The target was an NfeD-like C-terminal domain-containing protein from Cyanobacteriota.

Target sequence: MAFTTQVELFNRPGKARVERPIQPDQQGRVFYGGTYWPARFYDSAEFVNTEVASQLSVVGRQGITLLVAPLMAAVCNL

Starting nanobody, numbered sequentially like the target: QVQLQESGGGLVQAGGSLRLSCAVSGSISNLKRVGWYRQAPGKQREFVASIAGIGIIKYRDSVKGRFTISRDNAKNTVYLQMNSLKPEDTAVYYCNAERFSDTNPFGTDNYWGQGTQVTVSS

All structures and binding effects described here were computed, and however plausible, none was measured.

The first round introduced L31I, K32T, K58H and D102G into the binder, and the modelled interface deteriorated. No reliable pose was obtained. K32 and K58 had formed salt bridges with target D43 and E46, respectively, whereas L31 and D102 only grazed the target. Removing both positive charges was a plausible cause, although no mutation was tested alone.

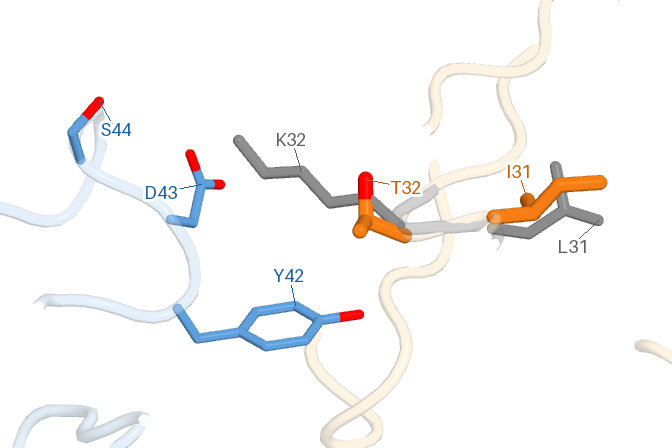
K32T and L31I overlaid on the earlier pose near Y42, D43 and S44, with old side chains gray, new ones orange and target residues blue. Each close-up shows one of several predicted models, with close polar atoms joined by dashes; some don't hold up in repeat predictions, and the text doesn't count them.

The combination A52L, G53P, P105I and G107K was predicted to impair binding. The backbones of G53 in CDR2 and P105 in CDR3 had hydrogen-bonded to target Y42 and R40, while A52 and G107 had made little or no contact. Proline may have distorted CDR2, but the variant could not be placed with confidence and the cause remained open.

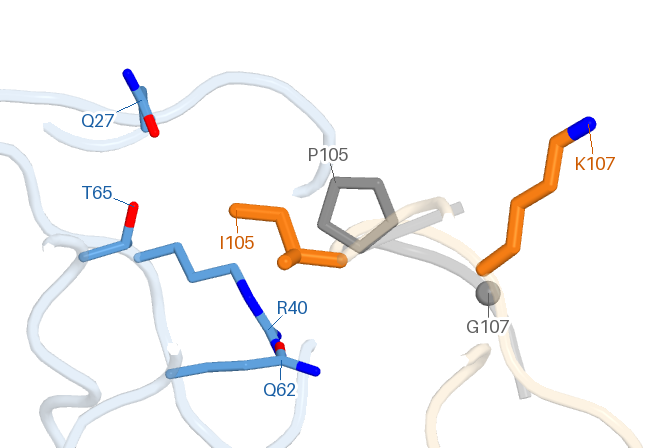
P105I and G107K beside target Q27, R40, Q62 and T65.

D102A, in CDR3, had a neutral predicted effect. A faint contact with target T4 disappeared, the pose shifted, and binder F106 gained packing against target P24. The aspartate side chain appeared dispensable, and the starting design remained the reference.

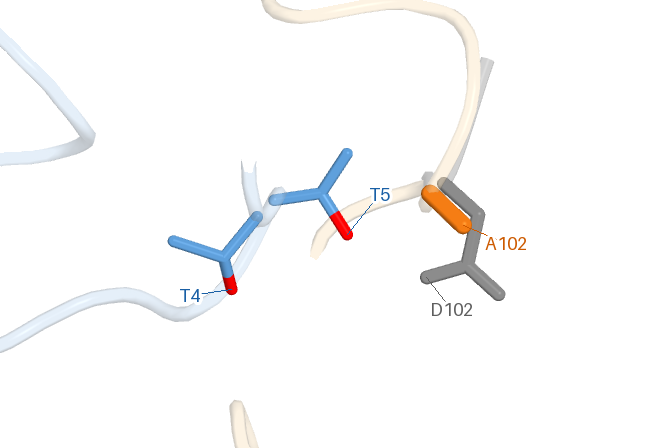
D102A near target T4 and T5.

G53N with F100Y underperformed in silico. F100, in CDR3, had packed against target V7 and Y42, and G53 had bonded to Y42 through its backbone. Both mutations brought polar groups toward this largely hydrophobic patch, which might explain the lack of a dependable pose.

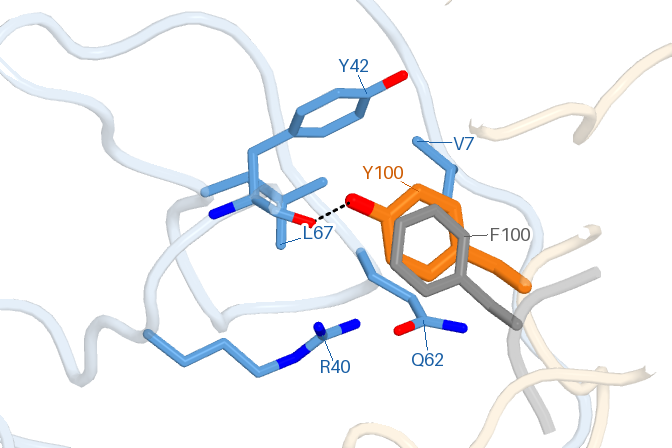
F100Y among target V7, R40, Y42, Q62 and L67.

For I57K with F100I, the predicted effect was negative, and the binding mode was uncertain. I57 had only brushed target V75, so replacing the ring that lay against V7 and Y42 seemed the likelier cause, though the added charge could not be excluded.

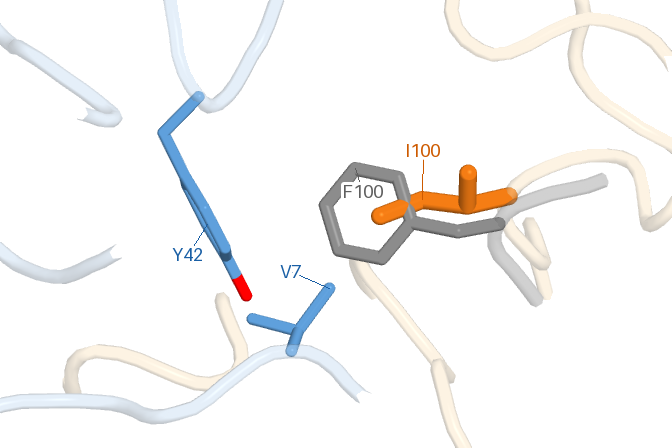
F100I next to target V7 and Y42.

F100L was then tested alone, and the modelled interface deteriorated, with no well-defined pose. Leucine preserved hydrophobicity but lacked the flat aromatic face of phenylalanine. The result suggested that packing against target V7 and Y42 depended on side-chain shape as well as nonpolar character.

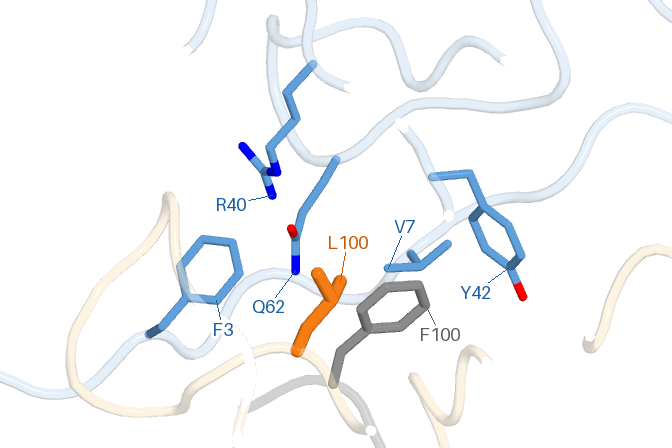
F100L with target F3, V7, R40, Y42 and Q62.

A round combining I54L, I57V, K58F and F106Y was predicted to impair binding. I54 had packed against target L9, Y42 and V59, and F106 against D25, Q26, Q27 and R40. I57 was peripheral, but K58F removed the charge paired with target E46. With several contacts altered and no trustworthy pose, the loss could not be assigned to one mutation.

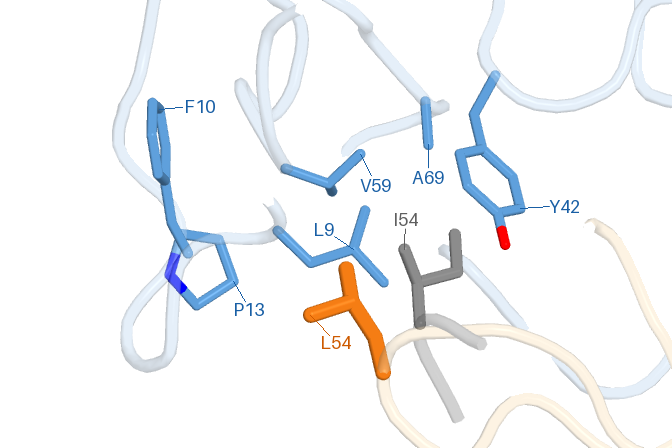
I54L overlaid on the earlier pose near target L9, Y42, V59 and A69.

With A52M, the modelled interface improved. The small CDR2 alanine had scarcely reached target Y42, whereas methionine packed against Y42, D43 and E46. Its long, flexible side chain probably filled unused space along the tyrosine ring and the nonpolar portions of the acidic residues. This variant became the reference.

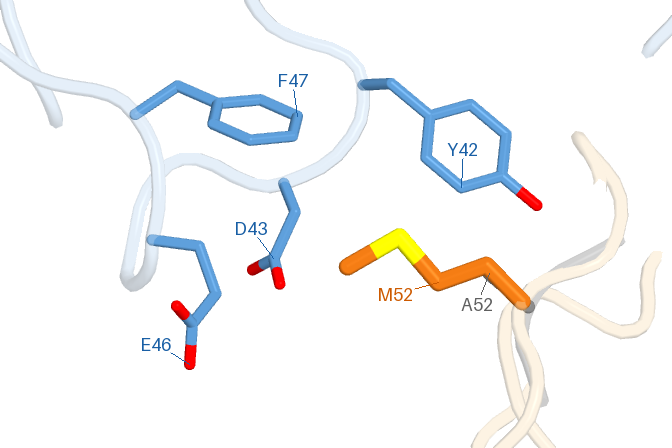
A52M against target Y42, D43, E46 and F47.

I54Y left predicted binding essentially unchanged and was not retained. Tyrosine kept the contacts with target Y42 and V59, exchanged L9 for A69, and added a hydrogen bond to E46. Binder K58 meanwhile lost its packing against E46, so gains and losses may have cancelled.

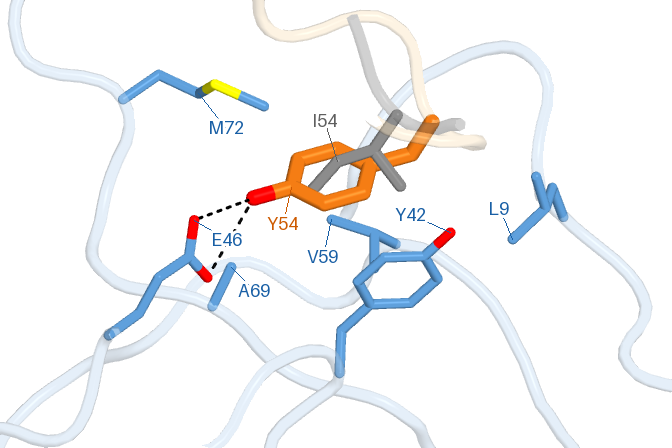
I54Y among target L9, Y42, E46, V59 and A69.

The predicted effect of F100Y with F106N was strongly negative, and no credible pose emerged. One mutation added a hydroxyl to the ring contacting target V7 and Y42. The other replaced the ring lying against D25, Q26, Q27 and R40 with a small amide. Disturbing both aromatic contacts of CDR3 together may have accounted for the size of the loss.

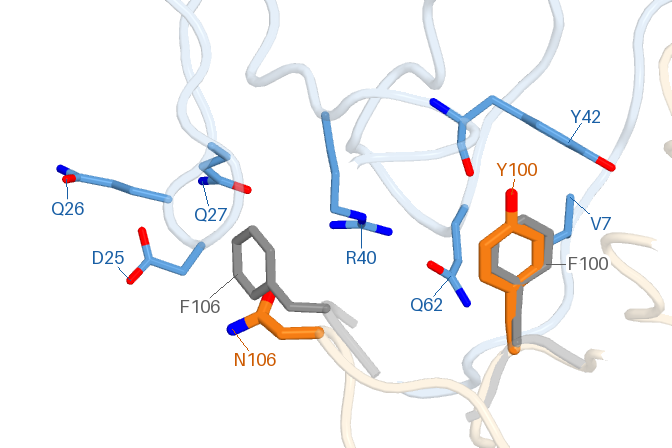
F106N and F100Y overlaid on the earlier pose near target V7, D25, Q26, Q27, R40 and Y42.

I56H, in CDR2, performed on a par with the reference in silico and was set aside. Isoleucine had packed against target F47 and A73, whereas histidine packed against E46 and hydrogen-bonded to it. Binder P105 gained packing on target R40, but K58 lost its packing and salt bridge with E46. The new polar contact thus appeared merely to replace an existing one.

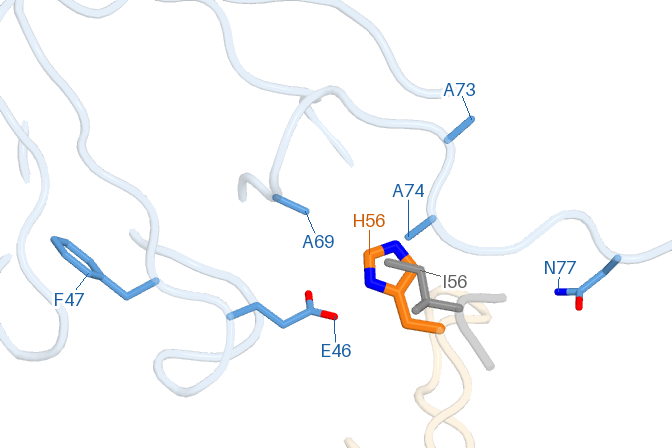
I56H near target E46, F47, A69 and A73.

F100L with D102S underperformed in silico and gave no convincing pose. D102 had no stable target contact in the reference, so the loss of the F100 ring from V7 and Y42 was the more likely explanation, consistent with F100L alone.

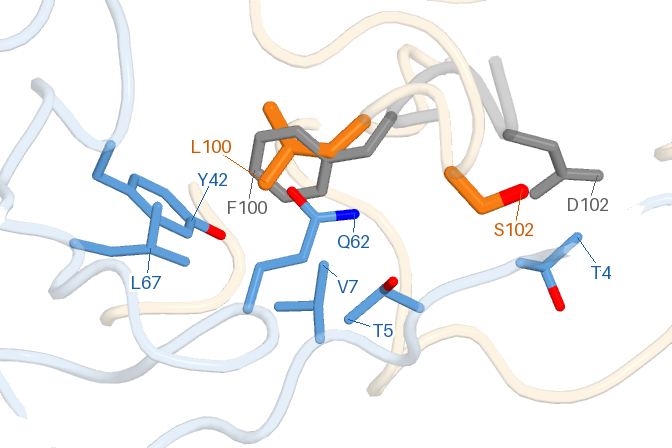
D102S and F100L near target T4, T5, V7 and Y42.

G53V together with I56F was predicted to improve binding. V53 packed against target L9 in place of the glycine's backbone hydrogen bond to Y42. F56 kept the contact with target F47 and, instead of A73, reached A69, P70, M72 and V75.

The added hydrophobic burial apparently outweighed several costs. Binder K32 lost its packing and salt bridge with target D43, N30 lost packing on target Q6, and binder E98 came close to the like-charged D43. Both mutations entered the reference, with their separate contributions unresolved.

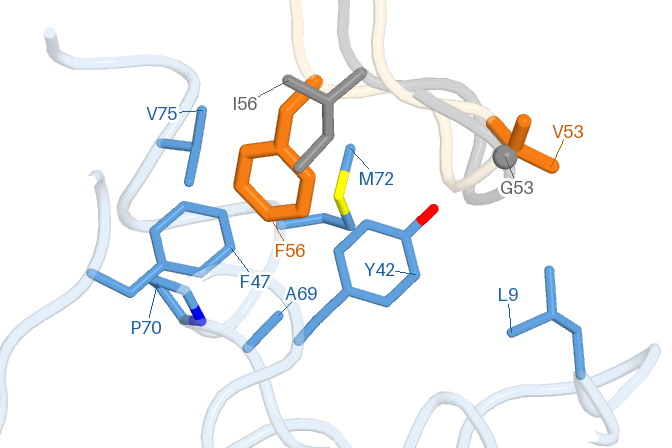
I56F and G53V with target L9, F47, A69, P70, M72 and V75.

After S29E, L31Q, F56N and F106I, the modelled interface deteriorated sharply. In CDR1, S29 and L31 had been in only marginal contact with target Q6 and Y42. F56N, however, put a small polar group at the hydrophobic patch around target F47 and M72, and F106I removed the ring beside Q27 and R40. These aromatic losses were the probable cause, although no reliable pose was available to confirm it.

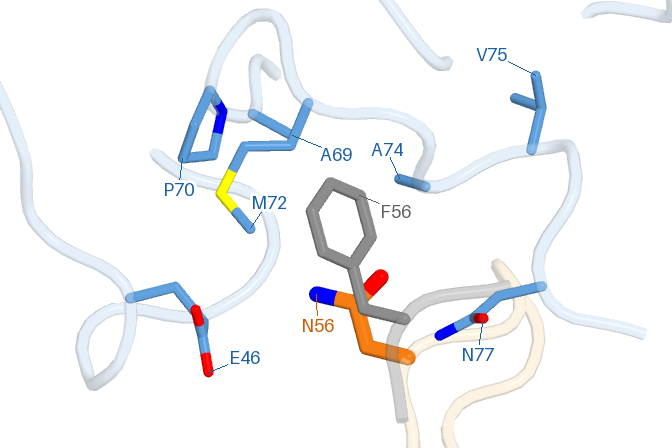
F56N near target A69, P70, M72 and V75.

The set I57V, D102Q, P105R and F106W outperformed the reference in silico. R105 kept the backbone hydrogen bond to target R40 and, in place of the proline's packing on T4, added hydrogen bonds to Q27 and T65, despite lying near the positive charge of R40. W106 presented a larger ring to the same target residues as F106.

The backbone of Q102 bonded to target T5, where D102 in the reference had bonded to T4. Position 57 remained without a stable contact, and K32 recovered its packing and salt bridge with target D43. All four mutations were carried forward, and none could be credited individually.

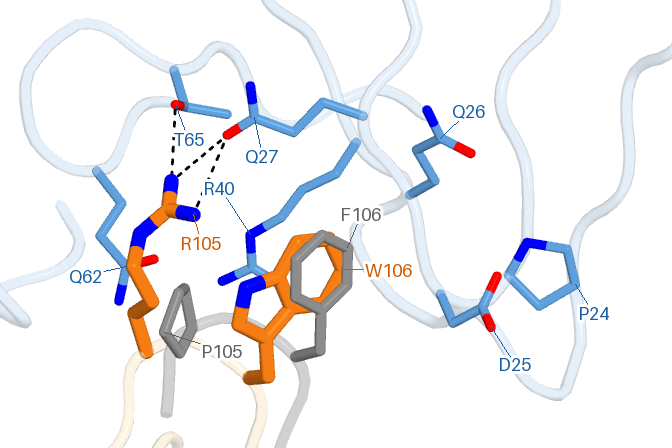
F106W and P105R beside target D25, Q26, Q27, R40 and T65.

For G55Y with R105K, the predicted effect was negative. Lysine retained the backbone bond to target R40 but lost the hydrogen bonds to Q27 and T65. Y55 made no lasting contact where glycine had skimmed target V75 and C76. This suggested that the arginine's guanidinium group mattered more than charge alone, although the tyrosine may also have contributed.

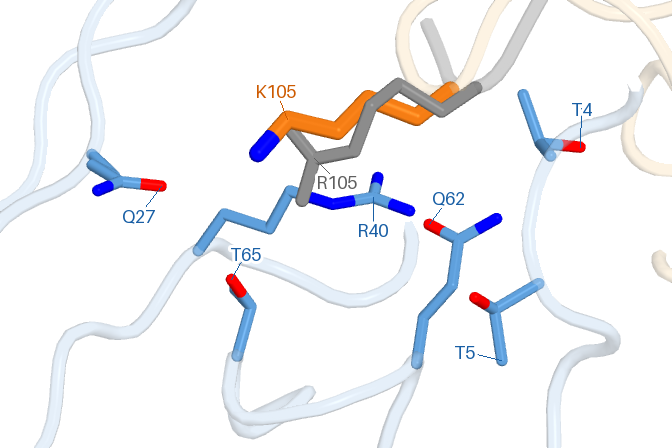
R105K with target Q27, R40, Q62 and T65.

N104Q, in CDR3, made no appreciable difference to predicted binding and was not kept. Either amide only grazed target T5. Binder R105 gained a backbone hydrogen bond to target Q62 and no longer lay close to the charge of R40, without evident net benefit.

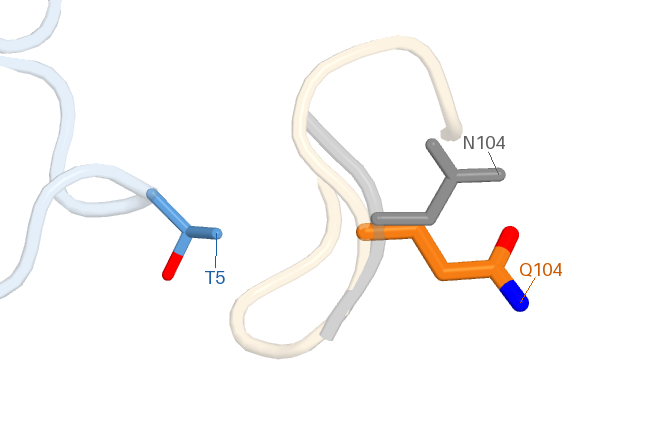
N104Q near target T5.

The best design overall carried A52M, G53V, I56F, I57V, D102Q, P105R and F106W. It far outperformed the starting nanobody in silico, although confidence in its modelled interface was only moderate.

Final sequence: QVQLQESGGGLVQAGGSLRLSCAVSGSISNLKRVGWYRQAPGKQREFVASIMVIGFVKYRDSVKGRFTISRDNAKNTVYLQMNSLKPEDTAVYYCNAERFSQTNRWGTDNYWGQGTQVTVSS

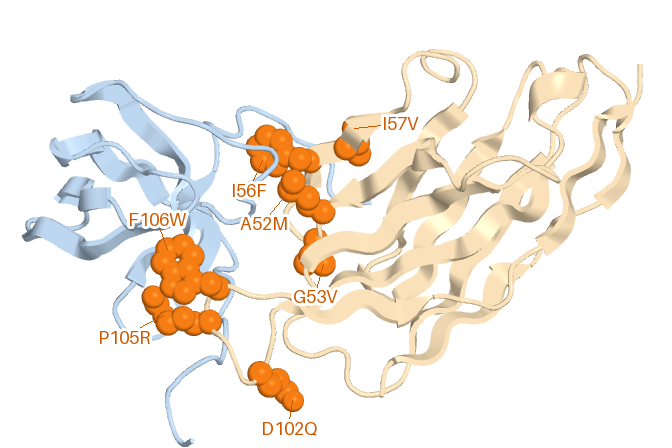
The final complex, with the target pale blue, the binder pale orange and side chains that differ from the start as orange spheres.

Overall, the predictions favored hydrophobic packing around target Y42 and the neighboring surface. Binder position 100 called for phenylalanine against V7 and Y42, and position 52 benefited from a long, flexible methionine against Y42, D43, E46 and F47. Nonpolar residues at 53 and 54 covered target L9 and V59, with tyrosine also tolerated at 54. An aromatic ring at 56, introduced alongside V53, suited target F47, A69, P70 and M72.

Around this core, the favored design paired lysines 32 and 58 with target D43 and E46, and hydrogen-bonded N30 to the backbone of target V7. It also placed an arginine at 105 to reach target Q27 and T65, and a large aromatic at 106 against D25, Q26, Q27 and R40. Positions 102 and 104 tolerated the single changes tested.

The predictions argued most directly against leucine at 100, and no variant replacing that phenylalanine fared well. On the weaker evidence of combined mutations, they also disfavored removing K58, asparagine at 56, non-aromatic residues at 106 and lysine at 105. New hydrogen bonds to target E46 brought no predicted gain when they came at the expense of K58's contacts.